Scientist: The target is a DUF2250 domain-containing protein from Thermoprotei: MNFNYFRDLLKTLKNKEITSEDEKKVVLYFIKNISVGEILALRELEILGVKNPTRTIRSLILKGVLEKGEGCYNLAKDIREELFRLKHRGVIRI

The starting nanobody, numbered sequentially like the target, is: EVQLVESGGGLVQPGGSLRLSCAASGSTISYYDGAWYRQAPGKGRELVAGILIDGSTIYADSVKGRFTISRDNAKNTLYLQMNSLRPEDTAVYYCAFARIGGYSPPTVFYWGQGTLVTVSS

Colleague: The structures, and every verdict on whether binding rises, falls or holds, are computed rather than measured.

Scientist: The first variant makes the binder swaps I100->L, Y103->I and F109->W in CDR3. I100 packs against target R58 and I61, F109 against I61, and Y103 has no steady contact. I'm tempted to drop it. Would I miss a better binder?

Colleague: No, drop it; predicted binding declines sharply. No reliable pose emerges. Tryptophan might crowd target I61, but the swaps can't be separated.

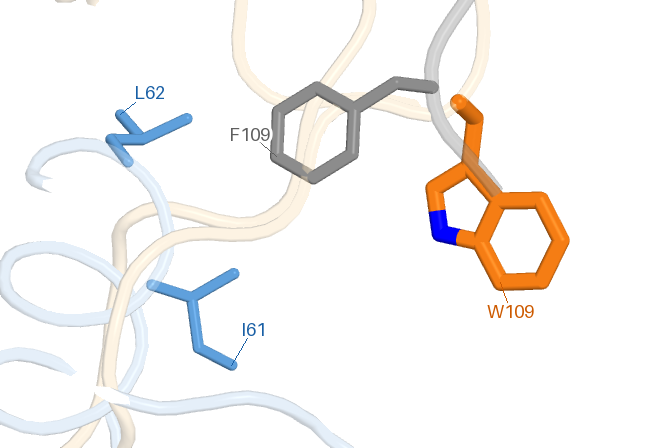
F109->W overlaid near target I61 and L62, with the old side chain gray, the new orange and target residues blue. Only one of the repeated predictions is pictured each time, with dashes for its possible hydrogen bonds; only those that persist from model to model count as bonds in the text.

Scientist: How does I100->L with S104->Y change affinity? S104 only grazes target K68 and E70.

Colleague: It probably lowers it greatly compared with the start. The model can't place this binder with confidence; a large ring replacing serine may disturb CDR3.

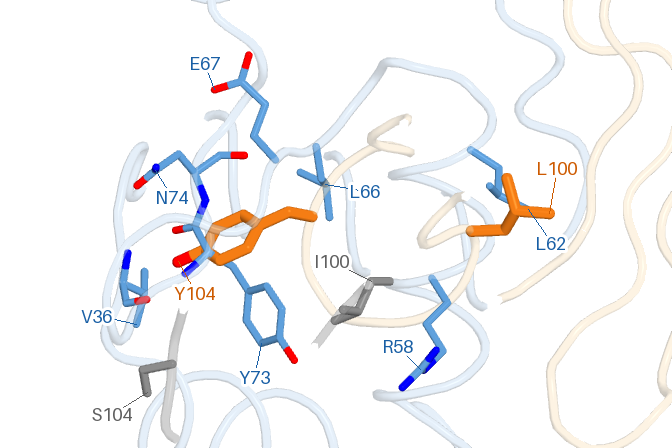
S104->Y and I100->L overlaid near target R58, L62 and Y73.

Scientist: In CDR2, L52 lies against target R55 and R58, and S56 hydrogen-bonds to R55. CDR3's G101 brushes target K68. Do L52->V, S56->A and G101->L bring stronger binding?

Colleague: No, predicted binding weakens greatly, with no dependable pose. Valine has less reach and alanine lacks the hydroxyl, so the hold on target R55 may suffer.

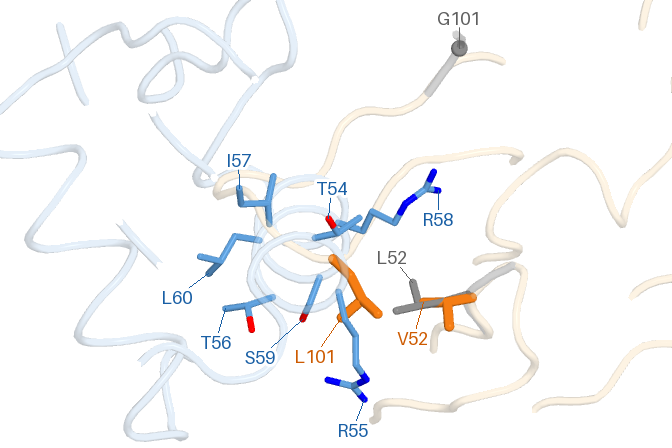
L52->V and G101->L overlaid near target R55, R58 and S59.

Scientist: G102 skims target K68, and P106 skims K68, G69 and E70. Briefly: G102->Y plus P106->R, and binding?

Colleague: They're predicted to impair it severely, leaving the pose uncertain. Glycine permits unusual turns and proline restricts the backbone, so replacing both could reshape CDR3.

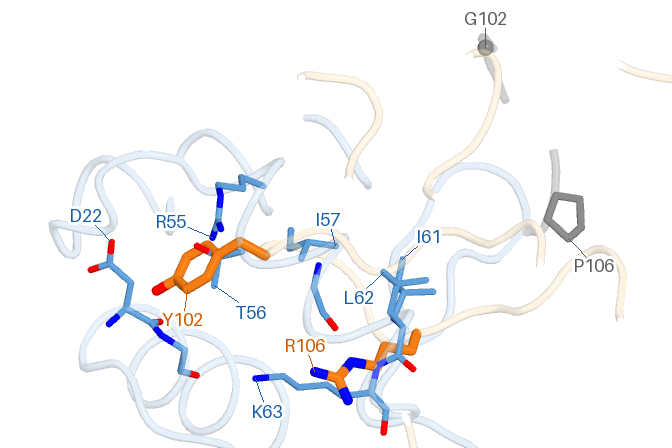
P106->R and G102->Y overlaid near target R55, I61 and L62.

Scientist: CDR1's D33 forms a salt bridge with target R58 and packs against L62. G34 hardly meets target L62, and P105 hardly meets K68. Do D33->E, G34->E and P105->Y make a better binder?

Colleague: No, a far worse one is predicted, without a trustworthy pose. Glutamate keeps D33's charge but extends it, and a second acid may sit poorly beside hydrophobic target L62.

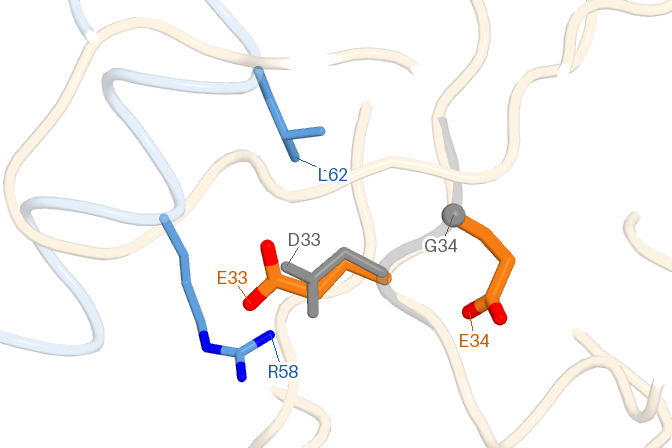
D33->E and G34->E overlaid near target R58 and L62.

Scientist: L52->E and I100->Y replace two side chains resting on target R58. Would dropping this variant cost me a better binder?

Colleague: No, computed binding falls steeply, and no clear pose appears. Glutamate could pair with arginine, but leucine's contact with the arginines' hydrocarbon stems may matter more. Tyrosine could also be too large.

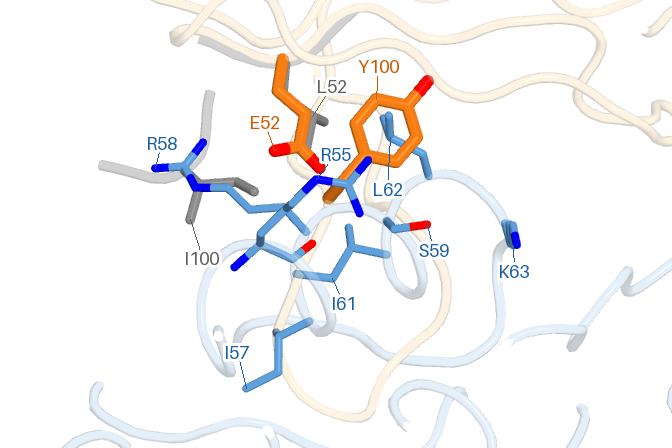
I100->Y and L52->E overlaid near target R55, R58 and I61.

Scientist: How do A35->S, I53->Q and G102->A change affinity? CDR1's A35 has no steady contact, CDR2's I53 grazes target R58, and G102 grazes K68.

Colleague: They probably lower it a great deal, and the placement becomes unreliable. Such faint contacts don't explain that.

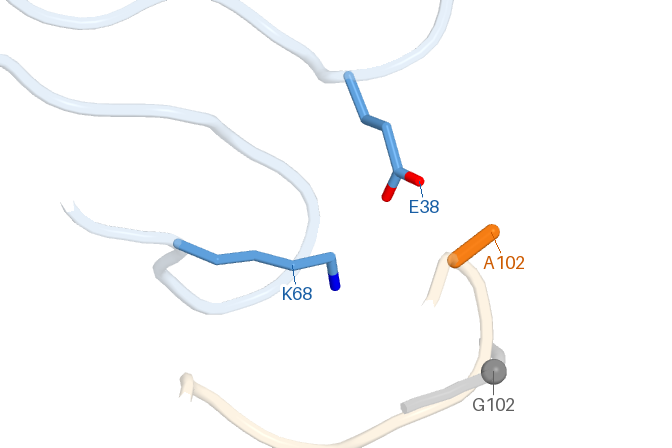
G102->A overlaid near target E38 and K68.

Scientist: Do L52->D, Y59->I and F109->M bind more strongly than the best design so far? L52 covers target R55 and R58, Y59 brushes E17, and F109 meets I61.

Colleague: No, modelled binding is much weaker, with no convincing pose. Again an acid replaces L52, and losing the F109 ring may loosen the packing too.

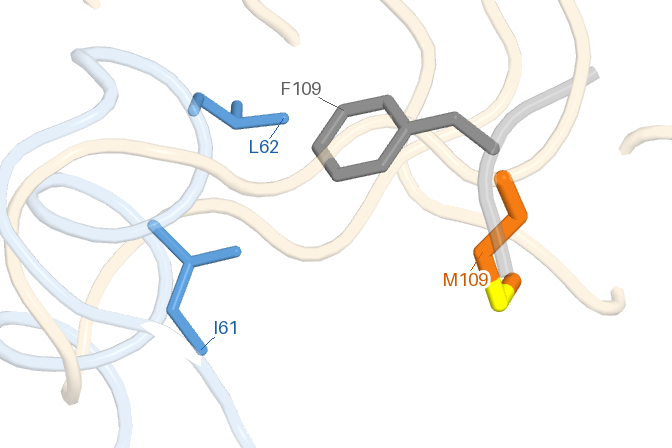
F109->M overlaid near target I61 and L62.

Scientist: D33 pairs with target R58, while T57 only skims R55 and A98 only skims L62. Briefly: D33->L, T57->E and A98->S?

Colleague: They're expected to impair binding badly, and the pose is unresolved. Leucine can't form the salt bridge, a plausible contributor.

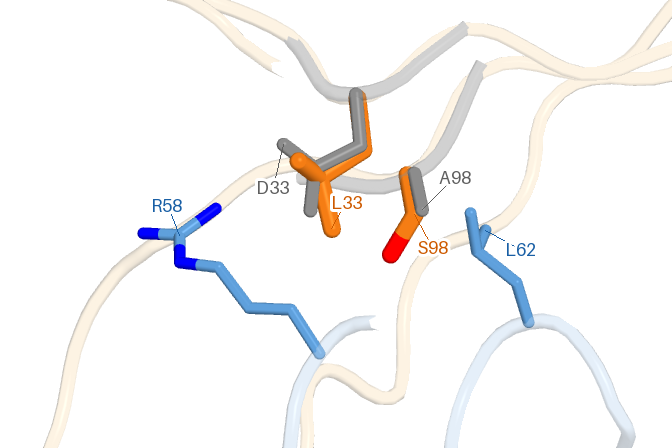
D33->L and A98->S overlaid near target R58 and L62.

Scientist: Do I53->F, S56->L and I58->L improve the binder? In CDR2, I53 brushes target R58, S56 bonds to R55, and I58 packs against S59.

Colleague: No, it's predicted to be far worse, with no firm placement. Losing the serine's hydrogen bond or adding bulk at 53 could be responsible.

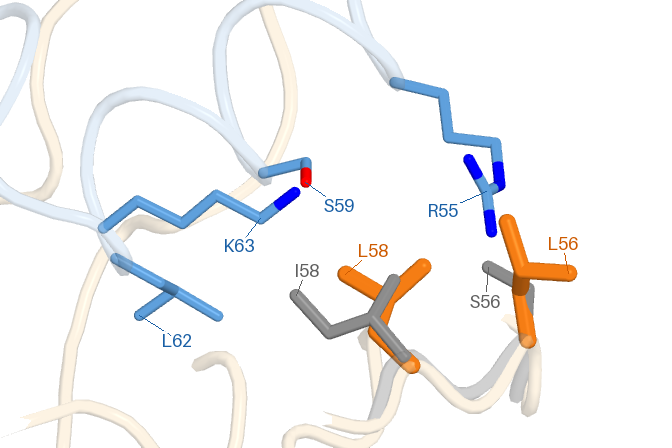
I58->L and S56->L overlaid near target R55, S59 and K63.

Scientist: A35 lacks a steady contact, and S104 grazes target K68 and E70. If I drop A35->V with S104->N, do I miss a better binder?

Colleague: No, predicted binding declines, though less drastically. V35 and I100 both gain packing against target L62, while N104 holds nothing steadily. The added contacts don't explain the decline.

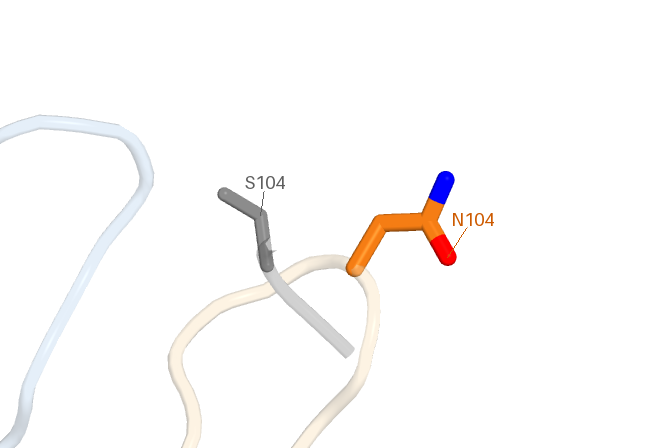
S104->N, with the old binder overlaid on the new pose and no target residue close enough to draw.

Scientist: How do L52->K and P106->E change affinity? L52 rests on target R55 and R58; P106 skims the stretch from K68 to E70.

Colleague: They probably lower it sharply, and no credible pose results. Lysine may be repelled by the arginines, though acids at 52 also accompany losses, suggesting that leucine's shape matters.

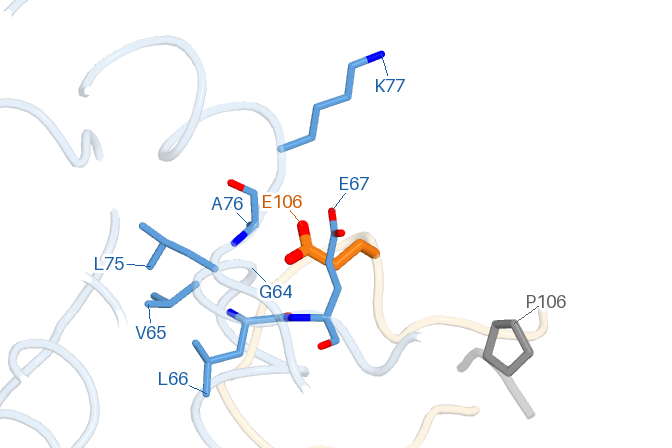
P106->E overlaid near target V65, L66 and E67.

Scientist: In CDR3, A98 lightly touches target L62, and T107 bonds to K68 backbone to backbone. Do A98->V and T107->G bring stronger binding?

Colleague: Yes, much stronger binding is predicted, making this the best design so far. V98 still only grazes target L62, and G107 keeps the backbone bond, which needs no side chain. A35 now packs against target L62 as D33 leaves it, and I53 packs against R58. Perhaps the loops settle better, but neither swap can take sole credit.

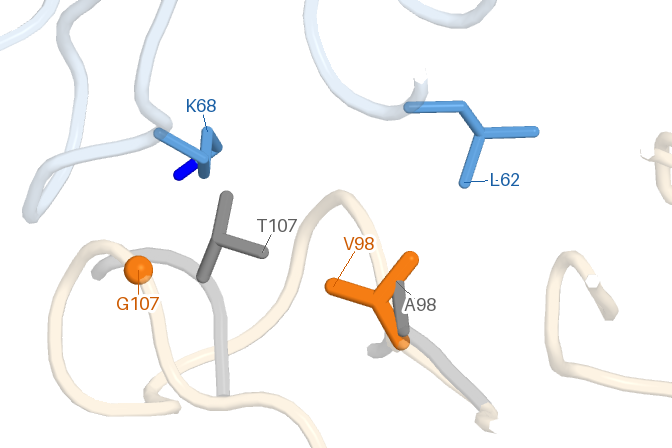
T107->G and A98->V near target K68 and L62, with the old binder overlaid on the new pose.

Scientist: With both carried forward, D33 and I53 lie against target R58, D33 keeping its salt bridge, and G34 grazes L62. Briefly: D33->G, G34->R and I53->F?

Colleague: They impair predicted binding greatly, and the binder docks differently. G33 has no steady contact, R34 packs against target L40 and pairs with E44, and F53's backbone bonds to E44. These apparently can't replace the hold on target R58.

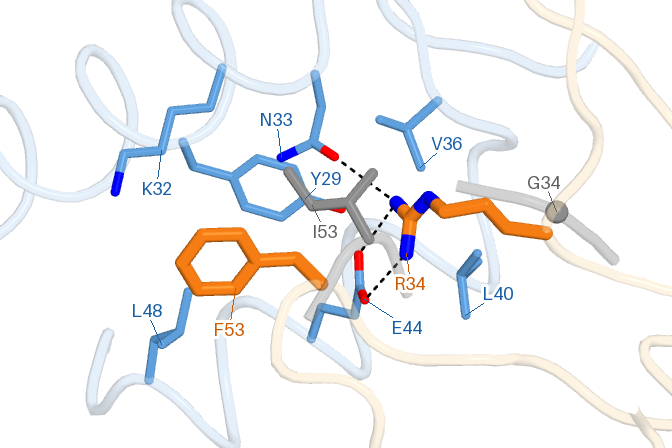
I53->F and G34->R near target L40 and E44, with the old binder overlaid on the new pose.

Scientist: Do D33->N, G34->S and L52->I make a better binder? D33 and L52 both contact target R58, L52 also meets R55, and G34 brushes L62.

Colleague: No, a far worse one in the prediction, lacking a reliable pose. These swaps are modest, but asparagine removes the charge and isoleucine branches nearer the backbone; either could matter.

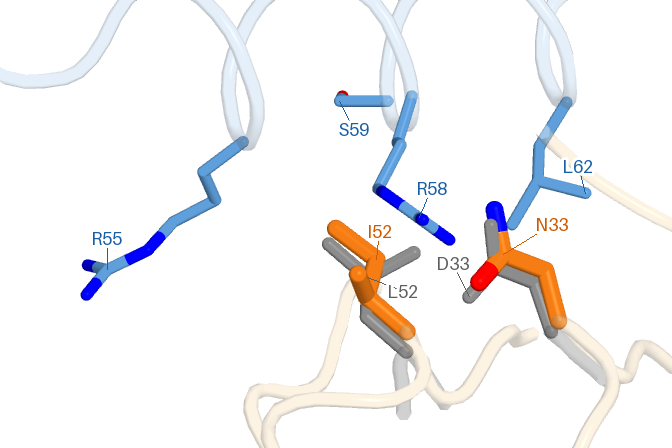
L52->I and D33->N overlaid near target R55, R58 and L62.

Scientist: D33 and CDR2's D54 form salt bridges with target R58 and R55 respectively, and P105 skims K68. Would dropping D33->S, D54->N and P105->L mean missing a better binder?

Colleague: No, expected binding falls heavily, and the pose is uncertain. Removing both acids probably leaves the arginines poorly matched.

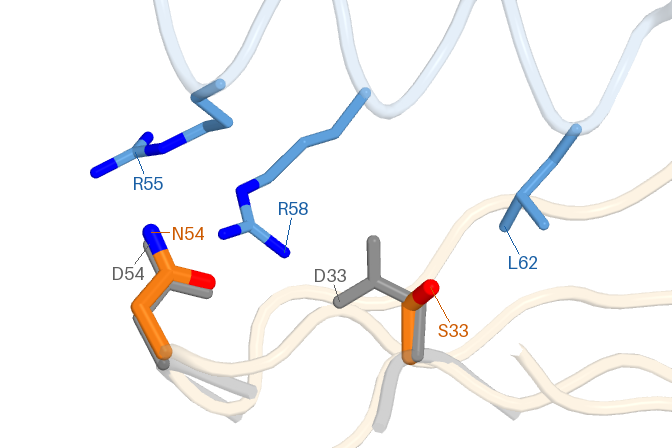
D33->S and D54->N overlaid near target R55 and R58.

Scientist: How do I58->L, I100->L and P105->T change affinity? I58 packs against target S59, I100 against R58, I61 and K68, and P105 just brushes K68.

Colleague: They probably raise it, giving a new best design so far. L58 adds target K63, L100 keeps the same partners, and T105 makes a backbone hydrogen bond to K68. Y103 gains one too and packs against target E38. Replacing proline may let CDR3 fit more closely, though no swap is isolated. Both leucine swaps appear in earlier losing variants, so context seems to matter.

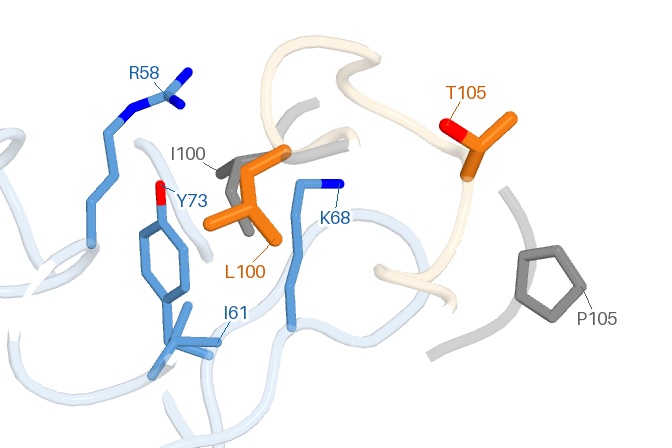
I100->L and P105->T near target R58, I61 and K68.

Scientist: In that design, Y103 packs against target E38, I39 and G71, with backbone bonds to K68 and G71. F109 covers target I61 and L62. Do Y103->I and F109->W strengthen binding?

Colleague: No, predicted binding weakens greatly. W109 keeps the same partners, but I103 retains only target I39 and the G71 bond. L100 gains a backbone bond to target K68, while L58 loses S59. Isoleucine probably can't cover the ring's surface, though tryptophan may contribute.

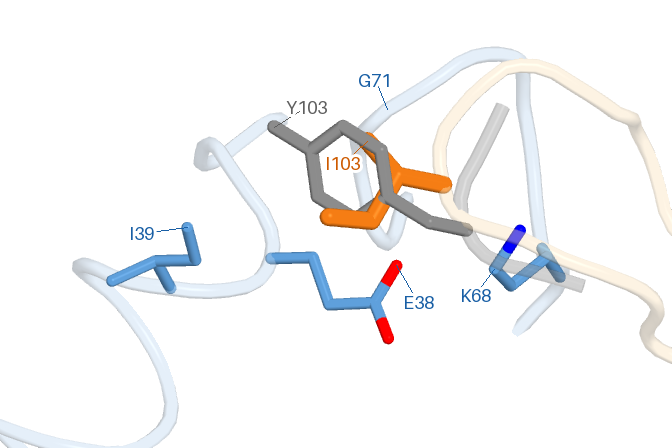
Y103->I near target E38, I39, K68 and G71.

Scientist: Y103 has those same contacts, and S104 grazes target K68, E70 and G71. Briefly: Y103->I with S104->Y?

Colleague: They're predicted to impair binding severely, with no dependable pose. Moving the ring one position along apparently doesn't replace it.

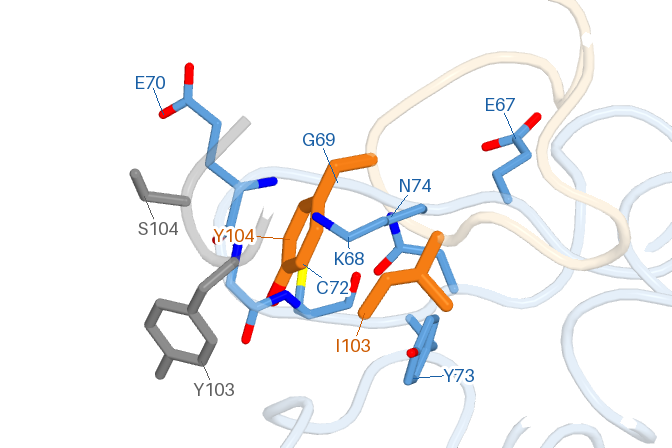
Y103->I and S104->Y overlaid near target K68, E70 and G71.

Scientist: Which design is best overall?

Colleague: The one carrying I58->L, A98->V, I100->L, P105->T and T107->G. It's predicted to bind far better than the start, with a confidently modelled interface: EVQLVESGGGLVQPGGSLRLSCAASGSTISYYDGAWYRQAPGKGRELVAGILIDGSTLYADSVKGRFTISRDNAKNTLYLQMNSLRPEDTAVYYCAFVRLGGYSTPGVFYWGQGTLVTVSS

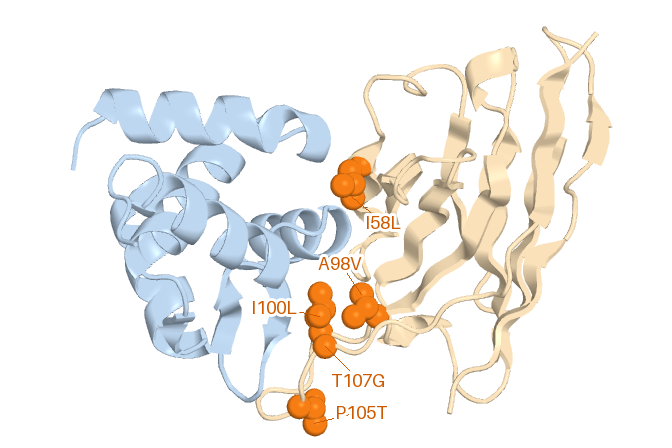
The final complex, with the target pale blue, the binder pale orange and changed side chains as orange spheres.

Scientist: What does this target want from a binder?

Colleague: The predictions favor an acid and hydrophobic packing around its helical arginines: binder D33 pairs with target R58, L52 covers R55 and R58, and I53 and L100 also lie against R58. Target I61, L62 and K63 suit nonpolar side chains, supplied by binder A35, L47, L58, L100 and F109. In the framework, binder Y37 bonds to the backbone of target L62, and D61's backbone bonds to E17 despite their like charges.

Around target K68, they favor backbone hydrogen bonds from binder G102, Y103, T105 and G107, with P106 against target G69 and E70 and the Y103 ring against E38, I39 and G71.

They disfavor variants that replace binder D33, L52, Y103 or F109, lose the S56 hydroxyl, or enlarge G34, G101, G102 or S104. Every swap comes with others, so each of these preferences is an inference.